Student: The target is the transposon-transfer assisting protein from Eubacteriales: MIEFSPDEKMMILLYSPGTRSGLIAELKMMQSQLMISEKRLLRLSESVLQKLNKMNDAEFEDMDFFE

The starting nanobody is: QVQLQESGGGLVQAGGSLRLSCAASGNTSNIAATGWYRQAPGKERELVASISRRGRAEYADSVKGRFTISRDNAKNTVYLQMNSLKPEDTAVYYCAAVTTRRGPGSSYRGKGTIYWGQGTQVTVSS

Predicted complex (target, then binder):
Amino acid sequence: MIEFSPDEKMMILLYSPGTRSGLIAELKMMQSQLMISEKRLLRLSESVLQKLNKMNDAEFEDMDFFE
Amino acid sequence: QVQLQESGGGLVQAGGSLRLSCAASGNTSNIAATGWYRQAPGKERELVASISRRGRAEYADSVKGRFTISRDNAKNTVYLQMNSLKPEDTAVYYCAAVTTRRGPGSSYRGKGTIYWGQGTQVTVSS
């Protein structure tokens, strides 16, 4: 089972439009705008993207990040 | 727009306790989650604890069992009770709130906005 850390969940809550594919797109756009000094956001978003690529849309939609 | 004001930081001896407060004002009805982050000198900012709108709390492993996040909805205030403090807990603690554009029960969450407080210093002496 793929699990997100609490900080990853905060990032998902901030960026997700409600779908897995949409979240992937939003995170990649955010990464393209990062300054080189923003290493934490880059590392965190890469971790989220790797986990999103390992799941399908149904698995993502079954998760509740607002509970 | 949301404004966050932290308070409760200070100097405390190891083993002691502090309670941080994060008072929210403005358009607070759309806050989906509130988190406490900390940043020590030379280190990256890290999430310490978070609480969802429904009250679900989550913690970093380094603080589990010692810190408790809670919320008083009547005061629009989120608290971090910090017990058994260690010198390693020394940091500036920041409150953050994430808002969404959609209400409860919606399948679409919409892209949110994050708001930060100015931070409060916690110093734990040995």

Tutor: All structures and binding effects here are computed rather than measured, so they may be mistaken.

Student: With each chain numbered sequentially, the first step edits the binder with A33W in CDR1 and V98A and T100D in CDR3. What happens?

Tutor: The trio is predicted to weaken binding greatly. Originally, A33 rests against target M10, V98 against target L13 and L14, and T100 against target F66. Afterward, no reliable pose emerges. Bulk, lost packing or new charge could each upset this hydrophobic patch. The starting design remains the current lead.

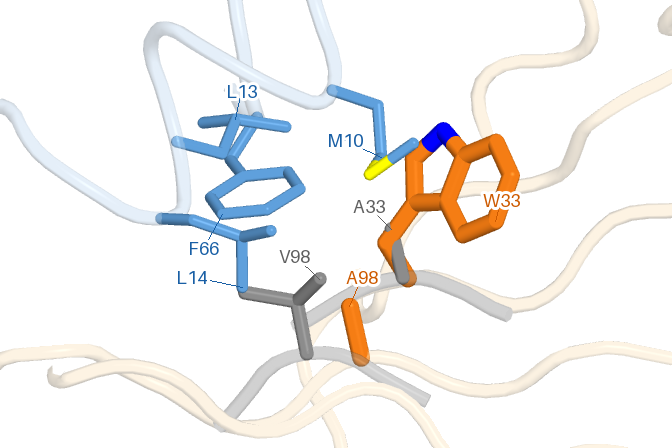
V98A and A33W are shown with old side chains gray, new ones orange, and target M10, L13, L14 and F66 blue. These views use one predicted model apiece and draw its polar contacts as dashes; only those that persist from model to model count as bonds in the text.

Student: What about S52Y and R53E in CDR2, with Y108V in CDR3?

Tutor: This step is predicted to be helpful and becomes the current lead. Binder position 52 trades a hydrogen bond to the target E67 backbone for packing against target K9, L13 and E67, plausibly through tyrosine's broad ring. E53 settles against target F66, which arginine only grazes, while position 108 stays peripheral. Binder R54 also gains packing and hydrogen bonds with F66. No single edit can take the credit.

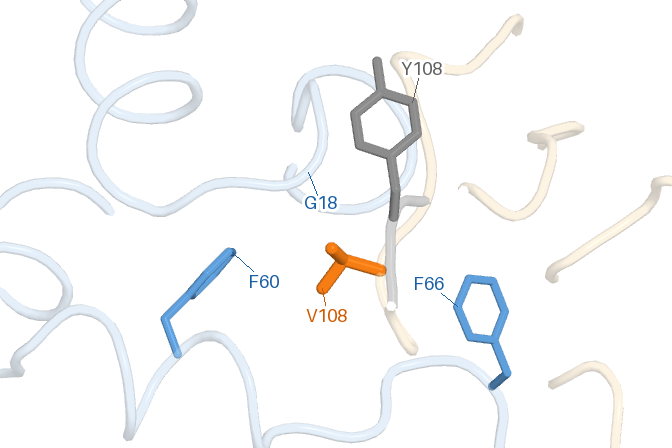
Y108V is overlaid on the new pose, near target G18, F60 and F66.

Student: How do V108W and G112D fare in CDR3?

Tutor: They are predicted to be very harmful and are dropped. In the current lead, V108 just brushes the target, while G112 forms backbone hydrogen bonds with target L13 and L14. The variant cannot be placed confidently. That close backbone approach may leave little room for aspartate, though tryptophan could also interfere.

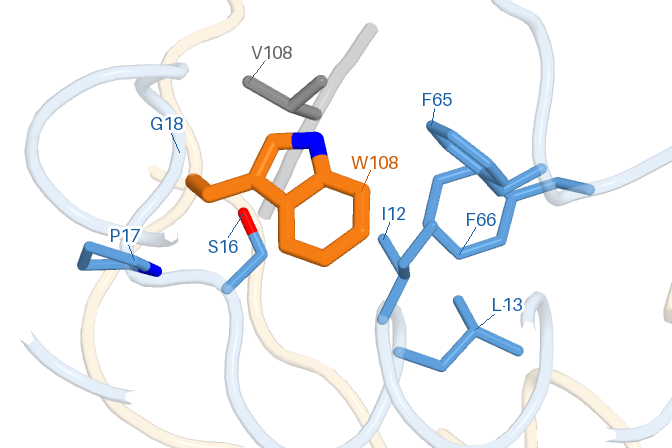
V108W is overlaid on the earlier pose, near target S16, G18, F65 and F66.

Student: And R54E, Y59V and R109E?

Tutor: Binding is predicted to weaken sharply, so none is kept. Binder Y59 and R109 hardly reach the target, but R54 makes a salt bridge with target D64 and hydrogen bonds with the backbone of target F66 and E67. The variant has no dependable pose. Glutamate facing that acidic tail is a likely culprit.

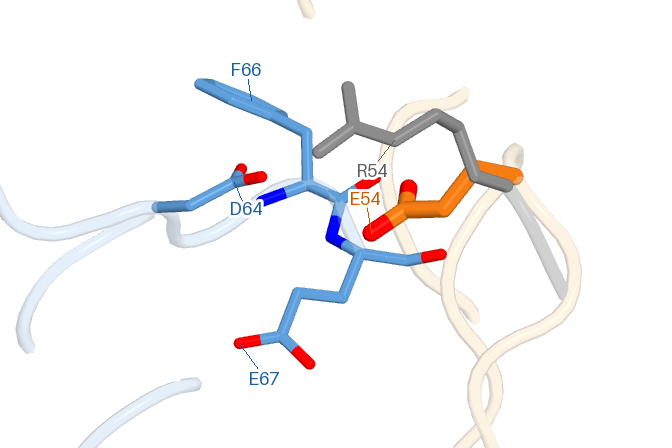
R54E is overlaid on the earlier pose, beside target D64, F66 and E67.

Student: What comes of Y52D with G112V?

Tutor: The pair is predicted to be very harmful and is discarded. It removes the ring lying against target K9, L13 and E67, and adds a branched side chain where the binder backbone meets target L13 and L14. Either might explain why no trustworthy pose remains.

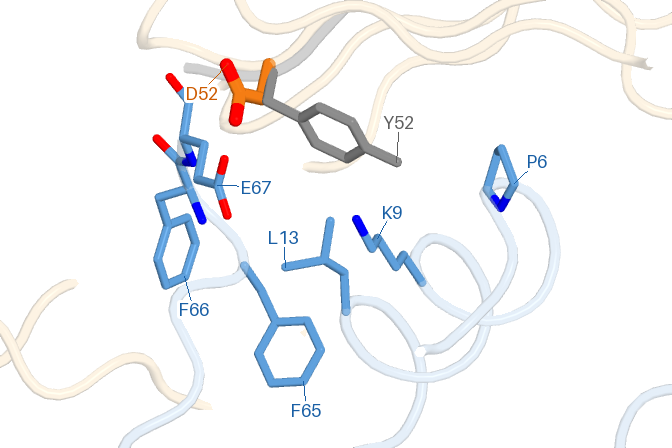
Y52D is overlaid on the earlier pose, near target K9, L13 and E67.

Student: Suppose the step is G112W and T113E?

Tutor: That is predicted to weaken binding severely, and the current lead stands. Binder T113 only skims target L14, whereas G112 bonds to its backbone. The variant's placement is uncertain, so crowding by tryptophan is just an inference.

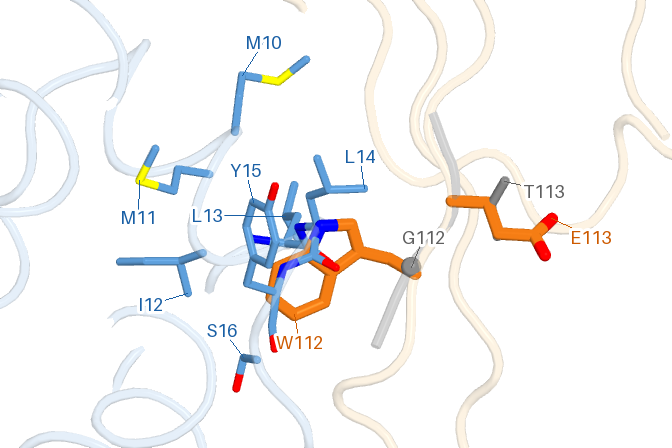
G112W and T113E are overlaid on the earlier pose, near target L13, L14 and Y15.

Student: What does E58L do alone, in CDR2?

Tutor: It is predicted to be very harmful and is not kept. E58 touches target P6 and forms a salt bridge with target K9. Leucine cannot pair with that charge and instead meets target M10 and L44, while binder R45 and R54 lose hydrogen bonds. The salt bridge may help hold the binder in position.

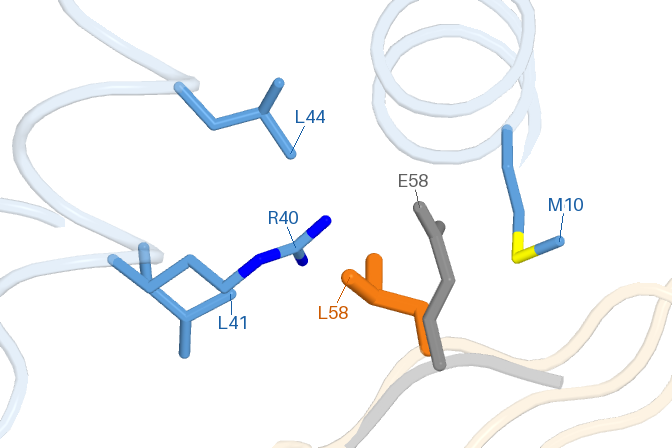
E58L is overlaid on the new pose, near target M10, R40, L41 and L44.

Student: And I114E, in CDR3?

Tutor: This edit is predicted to strengthen binding and joins the current lead. Both side chains lie against target L14, and binder R54 loses a hydrogen bond to target F66, so the contacts do not explain the gain.

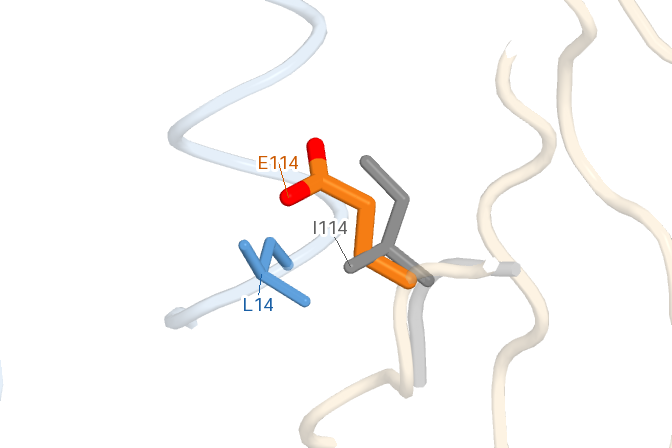
I114E is shown beside target L14.

Student: With E114 in place, how does E58L fare?

Tutor: Again it is predicted to weaken binding greatly, so E58 stays. The bridge to target K9 disappears and the binder shifts, bringing leucine against target D7, M10 and L44. Binder E44 also loses its salt bridge with target R43. The new hydrophobic contacts apparently fail to compensate.

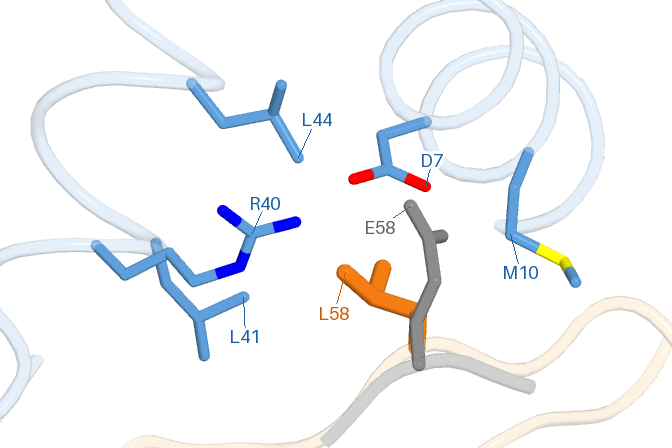
E58L is overlaid on the new pose, near target D7, M10 and L44.

Student: What if E58L comes with V108R and the reversal E114I?

Tutor: The combination is predicted to be very harmful and is set aside. Beforehand, E58 pairs with target K9, V108 sits against target S16 and F65, and E114 touches target L14. Afterward, there is no credible pose. E58L could suffice to explain this, so little can be concluded about arginine.

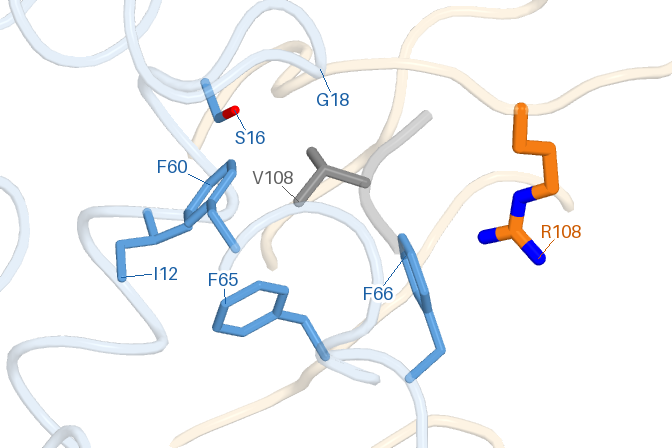
V108R is overlaid on the earlier pose, near target S16, F65 and F66.

Student: How about Y52T and R56Y in CDR2?

Tutor: Together they are predicted to weaken binding substantially, and neither is retained. T52 touches target F66 and bonds to its backbone, but gives up the ring's contacts with target K9, L13 and E67. Y56 still meets E67, without arginine's salt bridge. Binder R54 loses backbone hydrogen bonds too, suggesting a looser hold on the target's tail.

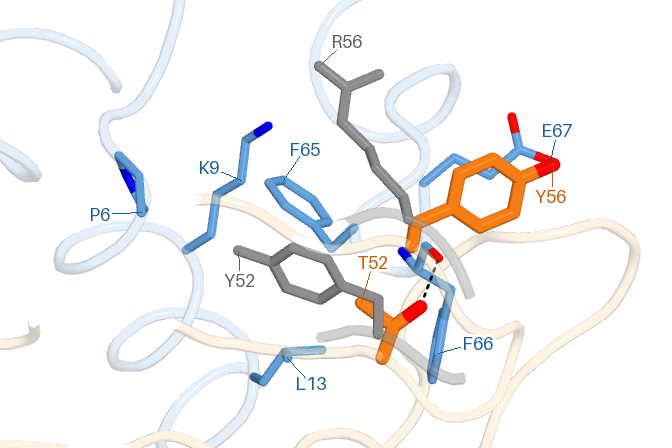
Y52T and R56Y are shown with target K9, L13, F66 and E67.

Student: What follows from V108M and R109V?

Tutor: They are predicted to be harmless, with binding about unchanged, so the current lead stays. M108 keeps the contact with target S16 and swaps target F65 for F66. R109 has no consistent partner, and V109 only grazes target P17. This stretch of CDR3 seems to tolerate some variation.

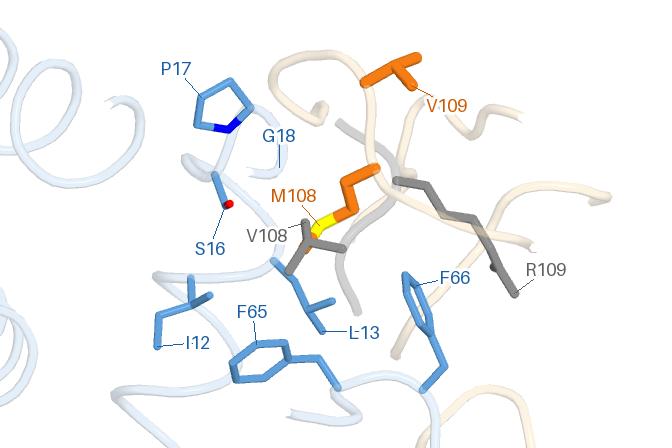
V108M and R109V are shown with target S16, P17, F65 and F66.

Student: And T34L in CDR1, with K111H and G112V?

Tutor: This step is predicted to be very harmful and is abandoned. T34 scarcely meets target M10, but K111 forms a salt bridge with target E26 and lies against target Y15, while G112 bonds to the target L14 backbone. No convincing pose survives. Histidine, shorter and mostly neutral, probably cannot maintain the bridge, although replacing glycine may matter as much.

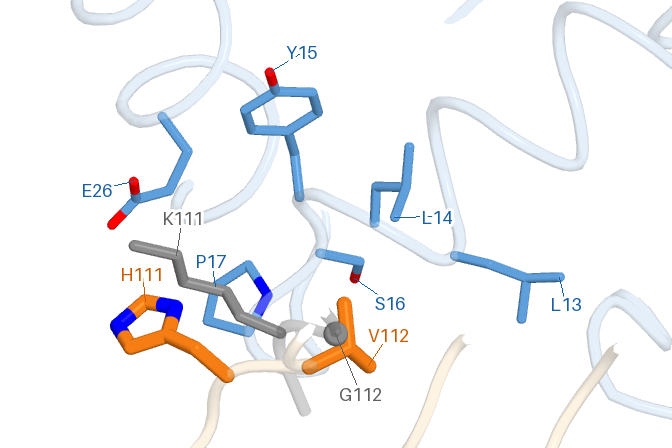
K111H and G112V are shown with target L14, Y15, S16 and E26.

Student: What do V98T and V108S do?

Tutor: They are predicted to weaken binding markedly, so both valines stay. T98 still touches target L13 and L14, but brings a hydroxyl to a greasy surface. S108 loses the packing against target S16 and F65, and binder Y52 and E53 lose contacts too. Either position may prefer a nonpolar side chain.

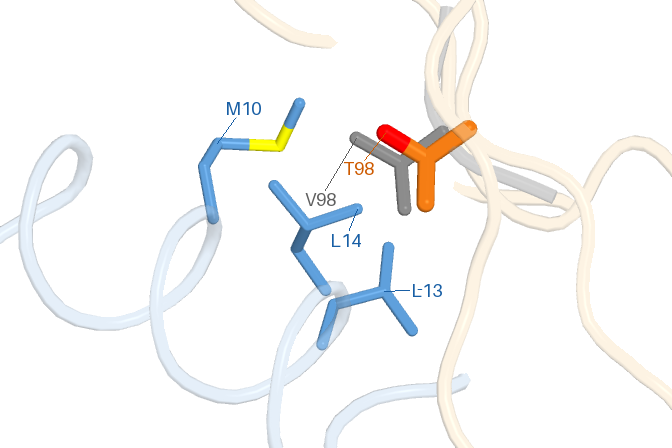
V98T is shown with target M10, L13 and L14.

Student: How does the step with R56K, G112L and E114Q turn out?

Tutor: It is predicted to be very harmful and is not carried forward. K56 preserves the salt bridge with target E67, and Q114 still touches target L14. L112 leans on L14 but loses glycine's backbone hydrogen bond, making it a plausible cause, though not an isolated one. Some CDR2 contacts also disappear.

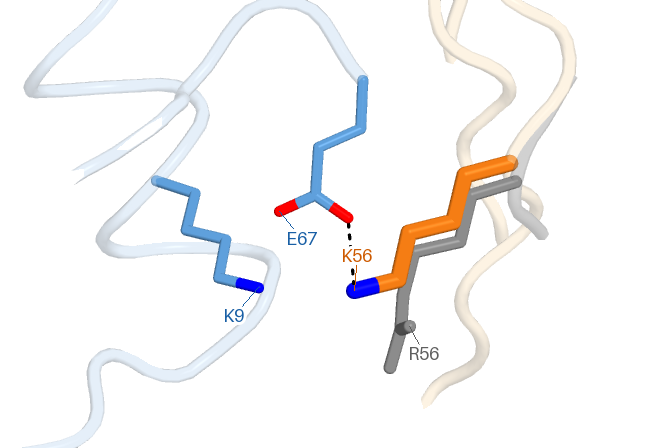
R56K is shown with target K9 and E67.

Student: What about T100D by itself?

Tutor: Binding is predicted to weaken greatly, so threonine remains. Either residue touches target F66, but binder A32 loses its contact with target L13. A likely cost is stripping water from a charged group beside an aromatic ring.

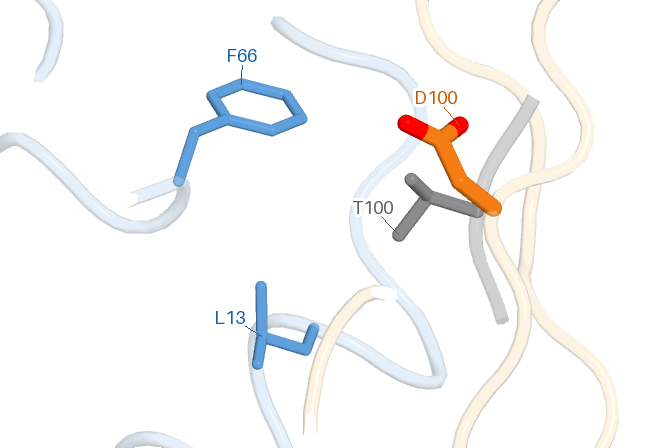
T100D is shown with target L13 and F66.

Student: And G35F in CDR1, with G103L in CDR3?

Tutor: The pair is predicted to be helpful and enters the current lead. F35 packs against target M10, which glycine hardly reaches, while position 103 goes from no stable contact to brushing target P17. Binder Y37 gains packing with target D7 and M10 and a hydrogen bond to D7, although binder A32, A33 and Y52 lose some contacts. The ring may fill a gap, but L103 could contribute.

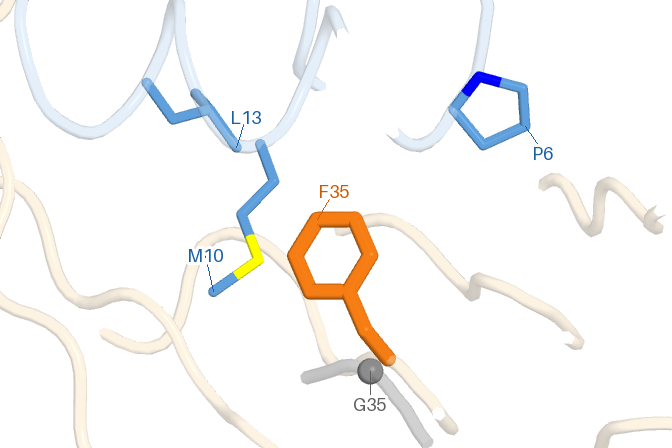
G35F is shown with target P6, M10 and L13.

Student: What happens with F35M?

Tutor: It is predicted to weaken binding sharply, so phenylalanine stays. M35 still touches target M10, but binder Y37 loses its contacts with target D7 and M10. A rigid ring may support that arrangement better than a flexible chain.

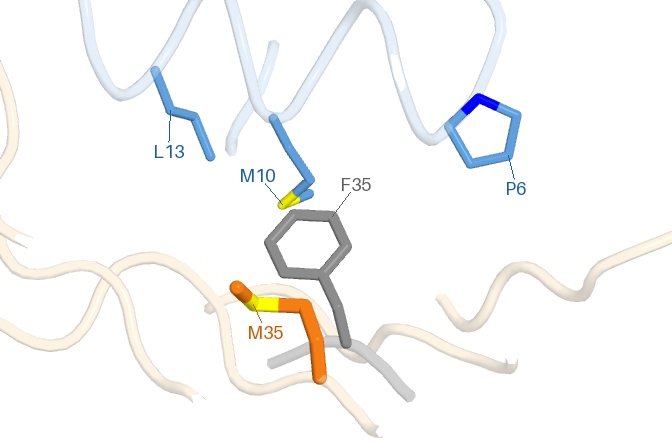
F35M is shown with target P6, M10 and L13.

Student: Which design comes out best overall?

Tutor: The one carrying G35F, S52Y, R53E, G103L, Y108V and I114E, which is predicted to bind far better than the start, with a confidently modelled interface: QVQLQESGGGLVQAGGSLRLSCAASGNTSNIAATFWYRQAPGKERELVASIYERGRAEYADSVKGRFTISRDNAKNTVYLQMNSLKPEDTAVYYCAAVTTRRLPGSSVRGKGTEYWGQGTQVTVSS

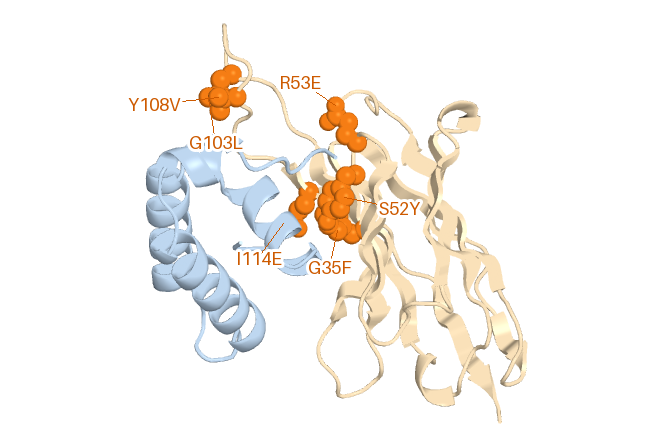
The whole complex is shown with the target pale blue, the binder pale orange, and side chains differing from the start as orange spheres.

Student: So what does this target want from a binder?

Tutor: The predictions favor nonpolar cover for target M10, L13 and L14, with an aromatic ring at binder position 35 and valine at 98. Nearby, binder Y37 hydrogen-bonds to target D7, and binder G112 pairs with the target backbone. Tyrosine suits binder position 52, against the target's tail, and valine or methionine suits 108.

Around that center, they favor complementary charges: binder E58 with target K9, binder R54 and R56 with target D64 and E67, binder K111 with target E26, and binder E44 with target R43. Of these, only E58 is edited alone. Glutamate is also preferred to isoleucine at binder position 114, for unclear reasons.

On the binder, they argue against leucine at 58, methionine at 35 and aspartate at 100. Replacing G112 or removing the positive charge at 54, 56 or 111 also looks risky, though that evidence comes entirely from combined edits.